Mutations in a minibinder against a GerMN domain-containing protein

The surface covered by the binder lay on the strands and neighbouring loops of a GerMN domain-containing protein from Actinomycetes, where aromatic, proline and valine side chains sat among charged ones. The binder was an 87-residue miniprotein. All structures and effects were computed, and none was measured by experiment.

Target sequence: MAATAALAGCGISDAGPRNAGAPAVGGLNREGSELVRVYFLTPDGPWPATRPAPPGAGPQQALDALLGGPTAQERARGLDTALPAGSRVGVQTSAGTVDLRLPWTVAELAGAAVSQLVCTAAAAPGIPGGKPPVDVVVRVHEAGFEGSPWEVGCDETGTVVPRGHAPSG

Starting binder sequence: MFEKLQELYNELKAFIKEYNLTNGYVEFEPKGPEEARITLAGDSEYGRVISELDIDMGMSEEEFDKQADEFIEELEEKVEAAKEAAQ

Computed backbone of the complex, before any changes:
Amino acid sequence: MAATAALAGCGISDAGPRNAGAPAVGGLNREGSELVRVYFLTPDGPWPATRPAPPGAGPQQALDALLGGPTAQERARGLDTALPAGSRVGVQTSAGTVDLRLPWTVAELAGAAVSQLVCTAAAAPGIPGGKPPVDVVVRVHEAGFEGSPWEVGCDETGTVVPRGHAPSG
Amino acid sequence: MFEKLQELYNELKAFIKEYNLTNGYVEFEPKGPEEARITLAGDSEYGRVISELDIDMGMSEEEFDKQADEFIEELEEKVEAAKEAAQ
């Protein structure tokens, strides 16, 4: 009696239709690569290049890929970067938010380079909270500045926008 | 401050629609640790409208509101001046 399967008939018929809601088989393996979007530049503005994401890829990997620059194939398609070569950006996340710790000030960067950083961060996989990229807050911390970071986002056109404190609401 | 910037940004996007500016855009640019710029540009029926607002992020919210209002007024004046020059 201890096993009161409330719907368990004596027959076995009840077991089958319950089908564990989620297939236990890791159905994601075969198609499984997430795509990561890395924002490079065209003459018409920022453009998300897509690449297969390695397993476990998160925002740090997306920013590392951005700073590595376009591949030869991407450059052949006309993609470029305004970001300095050989640099690294520190990346930390919280719910709906990505903090970028830059090795530069924004004054050292072209505006297009700031767009590349912010939009790549907002589109990165693995940000807690499950927000779409247009709702991600990106906090940009400049080298050598201990004041408040920039609070920005990336809109649907790849444009950096100001984005206020989310908790007010 | 970023809430105020977001409000101004949204007002400028609405301005583009209200005045039917084609090829219109609003651009927000961090320029330094406490400096930013917002630009509105677009083509009115009577000519191109473009203006920029430089922002000291350390200004009071009251001073920002004043500068934002003046920026919107400047844009309205530019649209009206272009219309008058075309007539």

Each candidate was made from the parent, the best design up to that point, and compared with it.

The first candidate was F28R, in the binder's first strand, where Phe28 lay against the target's Trp150, Val152 and Pro162. The variant was predicted to bind the target far worse. It could not be placed reliably on the target, probably because a charged side chain was a poor fit for this nonpolar patch.

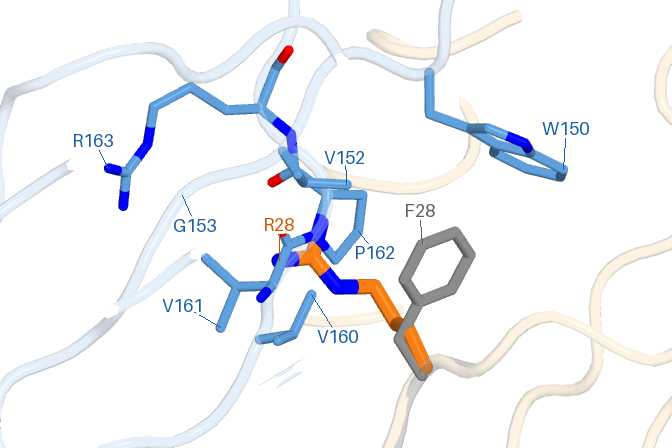
F28R overlaid on the parent's pose near target Trp150, Val152 and Pro162, with the old side chain gray, the new one orange and target residues blue. Each close-up shows one of several predicted models, with close polar atoms joined by dashes; the text goes by what most predictions agree on, which may be fewer bonds.

The next candidate combined F28I, P30V and A36E. Binder Phe28, Pro30 in the same strand and Ala36 in the second strand all touched target Trp150. Its predicted binding fell far short of the parent's. Again no dependable pose emerged. Losing the ring or placing a charge beside the tryptophan could have been responsible, but the mutations were not separated.

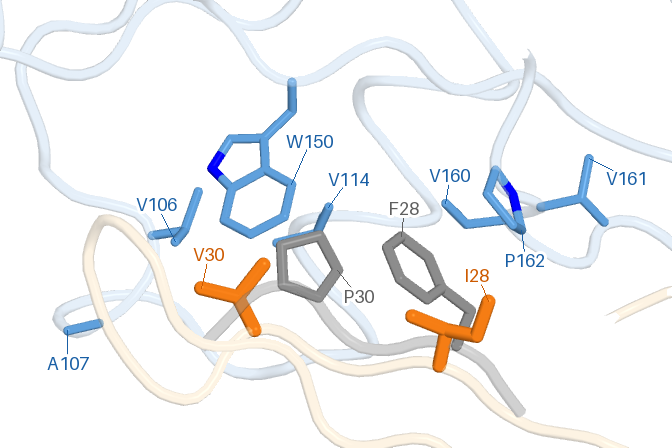
F28I and P30V overlaid on the parent's pose, with target Val106, Trp150 and Pro162.

F2M changed a residue in the binder's first helix that rested on target Trp150 and Glu151. The predicted consequence was strengthened binding, and this became the parent. Met2 kept those contacts and reached target Pro162, which binder Gln6 now also touched. A flexible nonpolar chain may have fitted between the tryptophan and proline better than a rigid ring.

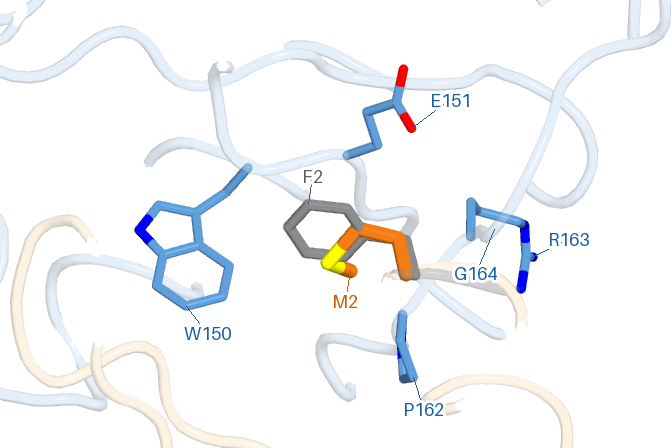
F2M, with the old binder overlaid on the new pose, near target Trp150, Glu151 and Pro162.

Y9R was paired with Y25V. Binder Tyr9, in the first helix, covered target Val161 and Pro162, while Tyr25, in the first strand, had no lasting contact. Basically, the pair pushed predicted binding sharply downward. Arg9 formed a salt bridge with target Asp155 and kept Val161, but left Pro162. Binder Met2 lost Glu151, and Glu34 lost Phe145. An exposed ion pair may have been a poor trade for ring packing, though Y25V could also have disturbed the fold.

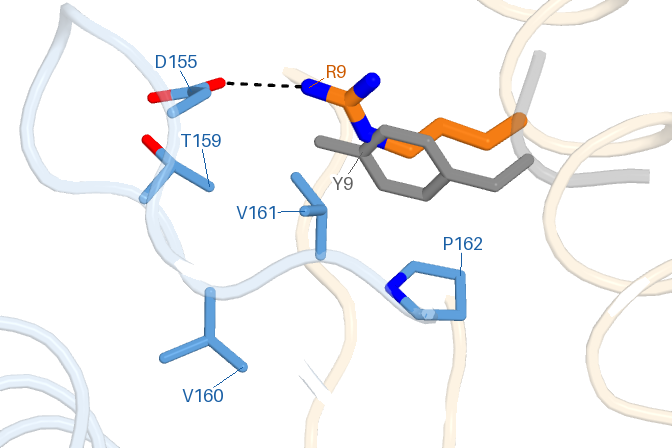
Y9R with target Asp155, Val161 and Pro162.

Another candidate carried Y25S and G32S. Binder Tyr25 made no stable contact, whereas Gly32, in the loop after the first strand, formed a backbone hydrogen bond to target Trp150. This variant was predicted to bind much worse. Ser32 only grazed target Val106, Glu142 and Trp150, the hydrogen bond was gone, and binder Glu34 lost Phe145. The loop may have needed glycine's backbone freedom, although a cost from Y25S could not be excluded.

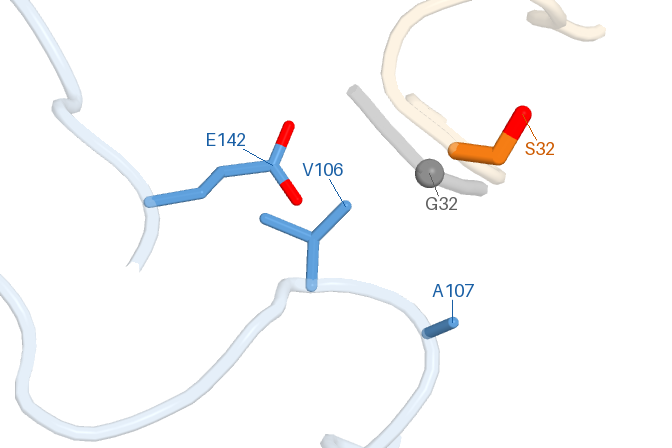
G32S with target Val106, Ala107 and Glu142.

M2Y replaced the binder methionine that touched target Trp150, Glu151 and Pro162. The variant's computed binding underperformed the parent's. Tyr2 hydrogen-bonded to the Glu151 backbone and packed against Glu151, Pro162 and Gly164, but left Trp150. Binder Phe28 gained a backbone hydrogen bond with target Val160, while Gln6 and Gly32 lost their hydrogen bonds. The bulky ring seemed to have shifted the binder into a less favorable position.

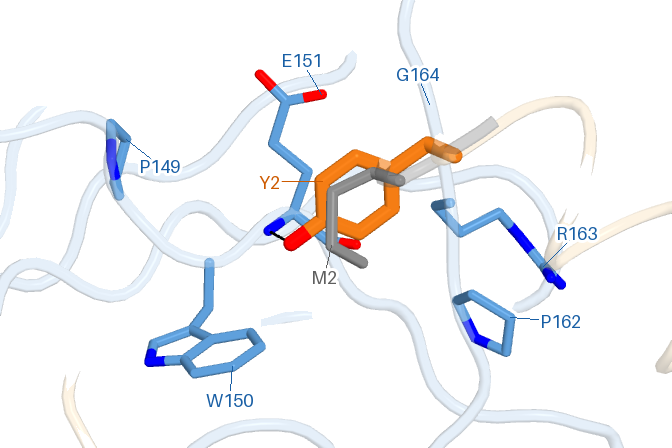
M2Y with target Trp150, Glu151, Pro162 and Gly164.

P30L, P33S and S51G came together. Binder Pro30 touched target Trp150, Pro33 in the loop touched Glu142 and Phe145, and Ser51 in the third strand had no regular contact. The modelled consequence was stronger binding, and all three passed into the new parent. Leu30 bridged target Trp150 and Val106, while Ser33 hydrogen-bonded to Glu142 and stayed against Phe145. Gly51 made no stable contact. Wider nonpolar coverage and a well-placed hydroxyl were both plausible gains, but neither was tested alone.

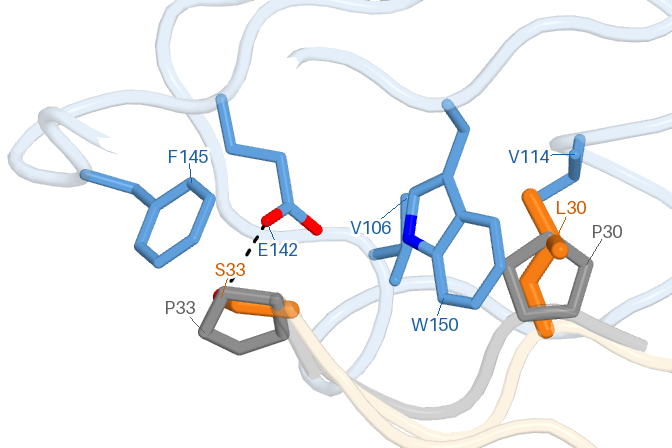
P30L and P33S with target Val106, Glu142, Phe145 and Trp150.

The following candidate contained Q6E, L30F and S33P. Binder Gln6, in the first helix, touched target Arg163 and hydrogen-bonded to the Gly164 backbone. Leu30 lay on Val106 and Trp150, and Ser33 met Glu142 and Phe145. Together, the mutations drove predicted binding far down. Glu6 added a salt bridge with Arg163, and Phe30 extended to Val114 and Val152. However, Pro33 could not donate a hydrogen bond to Glu142, and binder Gly32 lost its bond to Trp150. The larger ring or the stiffer loop may have displaced that stretch of backbone.

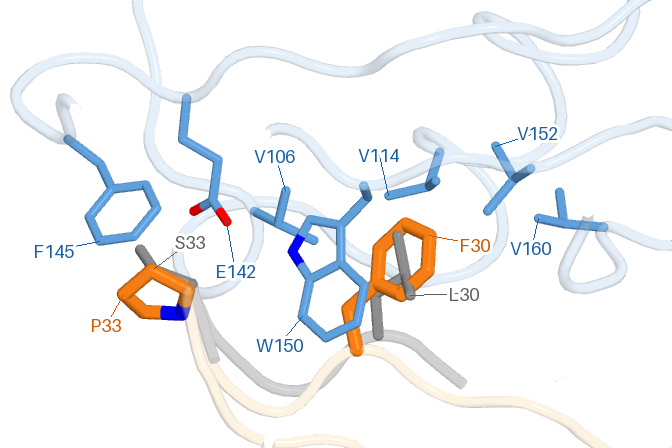
L30F and S33P with target Val106, Val114, Glu142, Phe145 and Trp150.

K31I altered a binder loop residue that only brushed target Val106 and Ala107. The variant was predicted to bind about as well, and the parent was kept. Ile31 stayed just as peripheral. Binder Leu30 picked up target Val152 and Phe28 lost Trp150, with no clear net effect.

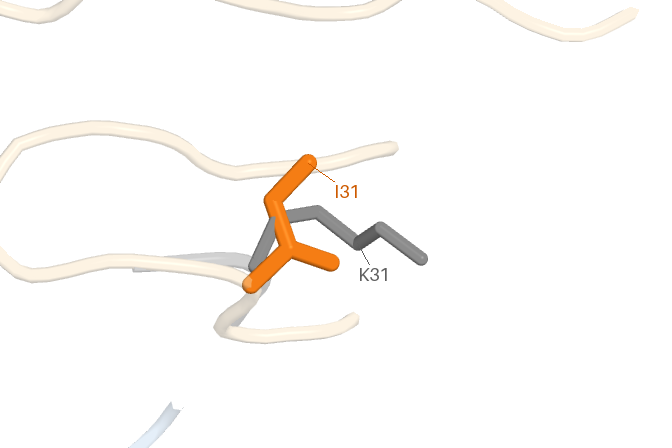
K31I, with no target residue close enough to be drawn.

K31L replaced the same lysine at the fringe of target Val106 and Ala107. Its predicted binding paralleled that of the parent, which again stayed. Leu31 also made only glancing contact, suggesting that this position was too far out to bury a nonpolar side chain.

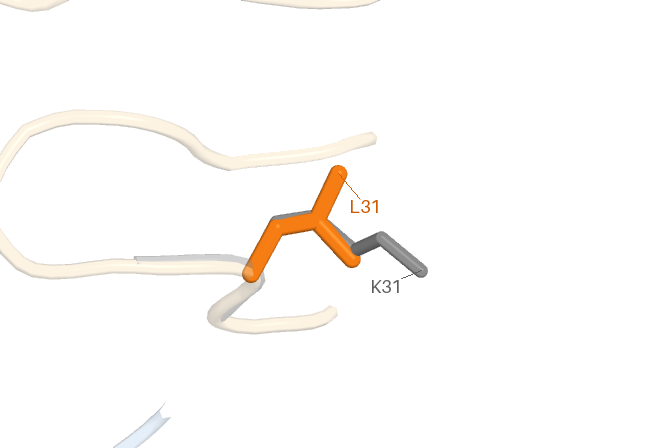
K31L, with no target residue near enough to appear.

M2H, F28L and L30F changed binder residues that all touched target Trp150. Met2 also met Glu151 and Pro162, Phe28 met Val161 and Pro162, and Leu30 met Val106. The computed consequence was greatly weakened binding. His2 hydrogen-bonded to the target's Pro149 backbone but left Pro162, and Leu28 retained only Pro162. Phe30 again reached Val114 and Val152, and again the Gly32 hydrogen bond disappeared. Moving the ring from position 28 to 30 apparently did not replace the original packing, though His2 may have shared the blame.

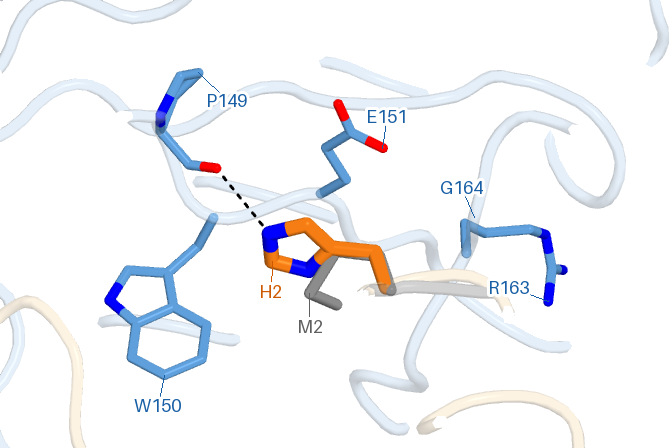
M2H, with the old binder overlaid on the new pose, near target Pro149, Trp150 and Glu151.

L5I and Y9H both lay in the binder's first helix, where Leu5 touched target Pro162 and Tyr9 touched Val161 and Pro162. Basically, they pushed predicted binding upward, and both were carried forward. Ile5 and His9 kept the same partners, and binder Phe28 picked up target Val152. The contacts explained little, but slightly different shapes may have seated the helix more snugly.

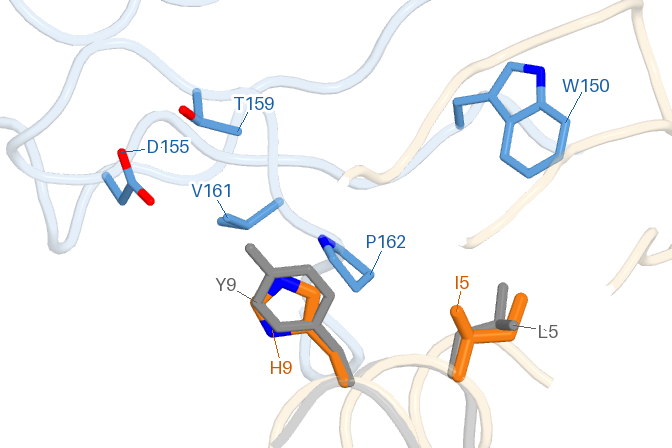
L5I and Y9H with target Asp155, Val161 and Pro162.

Q6A was combined with I50E. Binder Gln6 touched target Arg163 and bonded to the Gly164 backbone, while Ile50, in the third strand, had no persistent contact. The variant was expected to bind about as well, and neither mutation was retained. Ala6 lay against Pro162 and Arg163 without the hydrogen bond, and Glu50 did not engage the target. That bond therefore appeared dispensable.

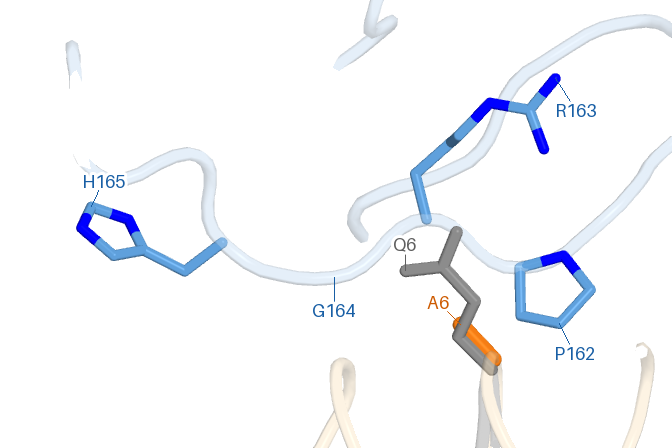
Q6A with target Pro162, Arg163 and Gly164.

Next came Q6D with F28Y. Binder Gln6 met target Arg163 and Gly164, and Phe28 sat on Trp150, Val152 and Pro162. The variant's predicted binding underperformed the parent's by a wide margin. Asp6 kept the Gly164 hydrogen bond, but Tyr28 lay on Val161 and Pro162, away from Trp150 and Val152. The hydroxyl may have been hard to accommodate in that nonpolar patch, although the new charge at position 6 could also have contributed.

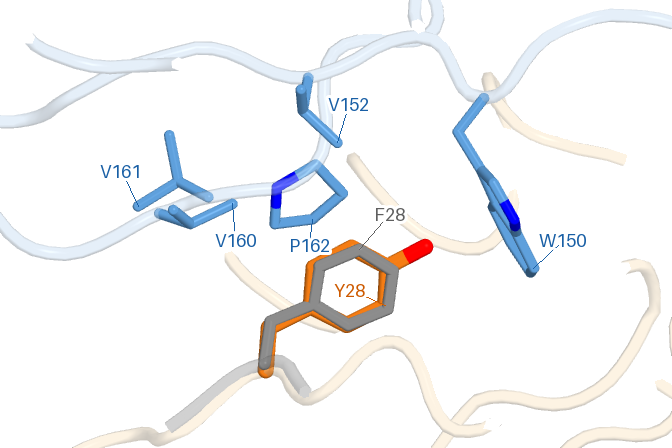
F28Y with target Trp150, Val152, Val161 and Pro162.

A further candidate held I5L, E34H and D65E. Binder Ile5 touched target Pro162, Glu34 in the loop touched Phe145, and Asp65 in the second helix had no stable contact. The predicted consequence was much weaker binding. Leu5 and His34 kept the same partners and Glu65 gained none, but binder Glu3 lost target Gly164 and Phe28 lost Trp150. These changes did not clearly account for so large a drop.

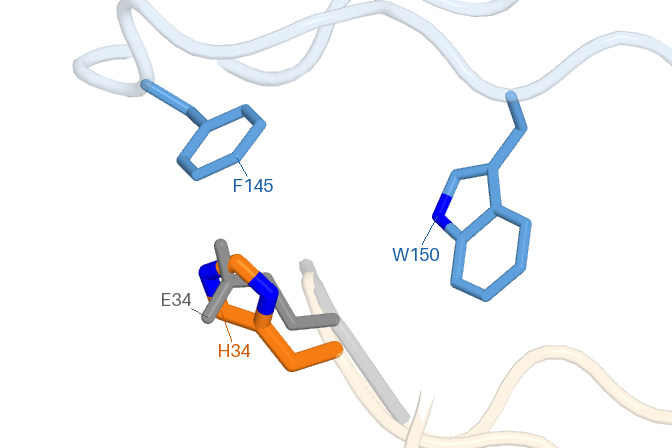
E34H with target Phe145 and Trp150.

H9R and E34D replaced binder His9, on target Val161 and Pro162, and Glu34, on Phe145. The pair pushed modelled binding steeply downward. Arg9 kept its partners and added the Asp155 salt bridge, while the shorter Asp34 left Phe145 and only skimmed Trp150. Binder Met2, Glu3 and Gln6 lost Glu151, Gly164 and Arg163, respectively. Arginine may have shifted the helix, and aspartate may have been too short to reach the phenylalanine.

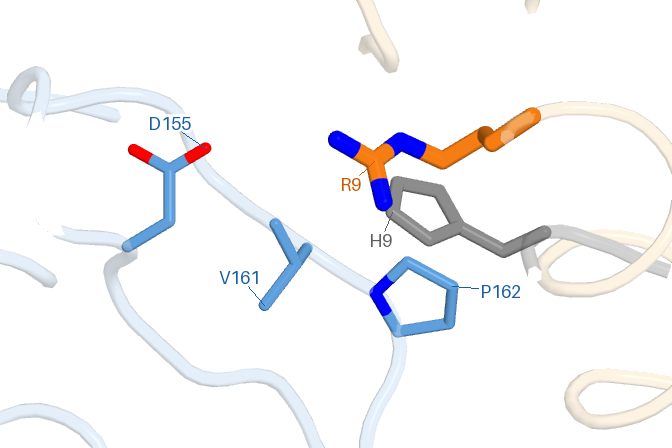
H9R with target Asp155, Val161 and Pro162.

F28Y was also tried with S33R. Binder Phe28 lay on target Trp150, Val152 and Pro162, and Ser33 bonded to Glu142 beside Phe145. This variant was predicted to bind far worse. Arg33 formed a salt bridge with Glu142 and hydrogen bonds to the backbone of target Ser148, Ser168 and Gly169. Tyr28 again left Trp150 and Val152, settling on Val160, Val161 and Pro162, and binder Met2 lost Trp150 and Glu151. The new polar contacts apparently did not offset the disturbed packing, though neither mutation was isolated.

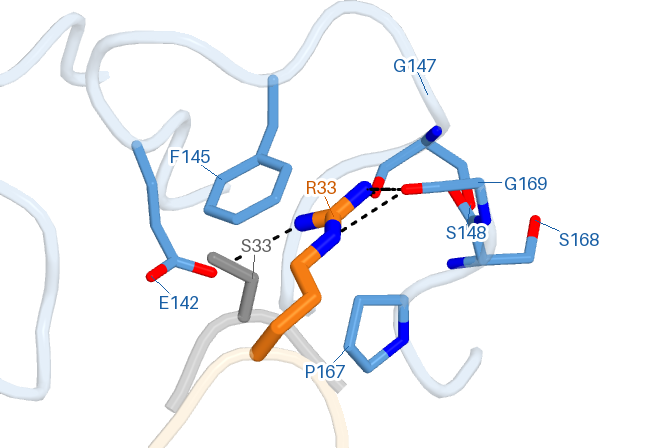
S33R with target Glu142, Phe145, Ser148, Ser168 and Gly169.

The best design overall was the parent that emerged from L5I and Y9H. It carried F2M, L5I, Y9H, P30L, P33S and S51G, had a confidently modelled interface, and was predicted to bind far better than the starting design.

Final binder sequence: MMEKIQELHNELKAFIKEYNLTNGYVEFELKGSEEARITLAGDSEYGRVIGELDIDMGMSEEEFDKQADEFIEELEEKVEAAKEAAQ

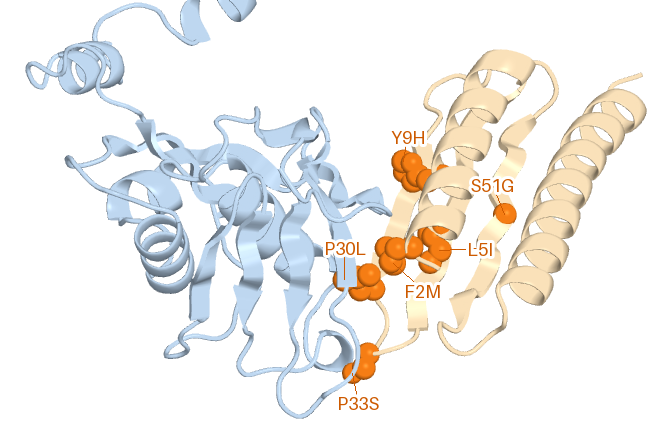
The final complex, with the target pale blue, the binder pale orange and side chains that differ from the start as orange spheres.

For this target, the predictions favored close, mostly nonpolar packing around Trp150 and Pro162. On the binder, that meant phenylalanine at position 28, where every candidate with a replacement fared much worse, and flexible methionine at position 2 over an aromatic ring. The best combination also had Ile5 and the compact ring of His9 against target Pro162, and Leu30 spanning Val106 and Trp150, with Ala36 and Met57 beside the tryptophan. In the binder's loop, the favored arrangement was Gly32 bonding to Trp150 through its backbone, a small hydrogen-bond donor at 33 facing Glu142, and glutamate at 34 reaching Phe145. Binder position 31 tolerated nonpolar replacements, and position 6 tolerated alanine.

The predictions disfavored a charge at binder position 28 and, within combined mutations, tyrosine at 28, phenylalanine at 30, arginine at 9 or an acid at 6. Every candidate that added a salt bridge to target Glu142, Asp155 or Arg163 also lost contacts elsewhere and was predicted to bind far worse, so the computed results favored preserving the central packing over reaching for the charges around it.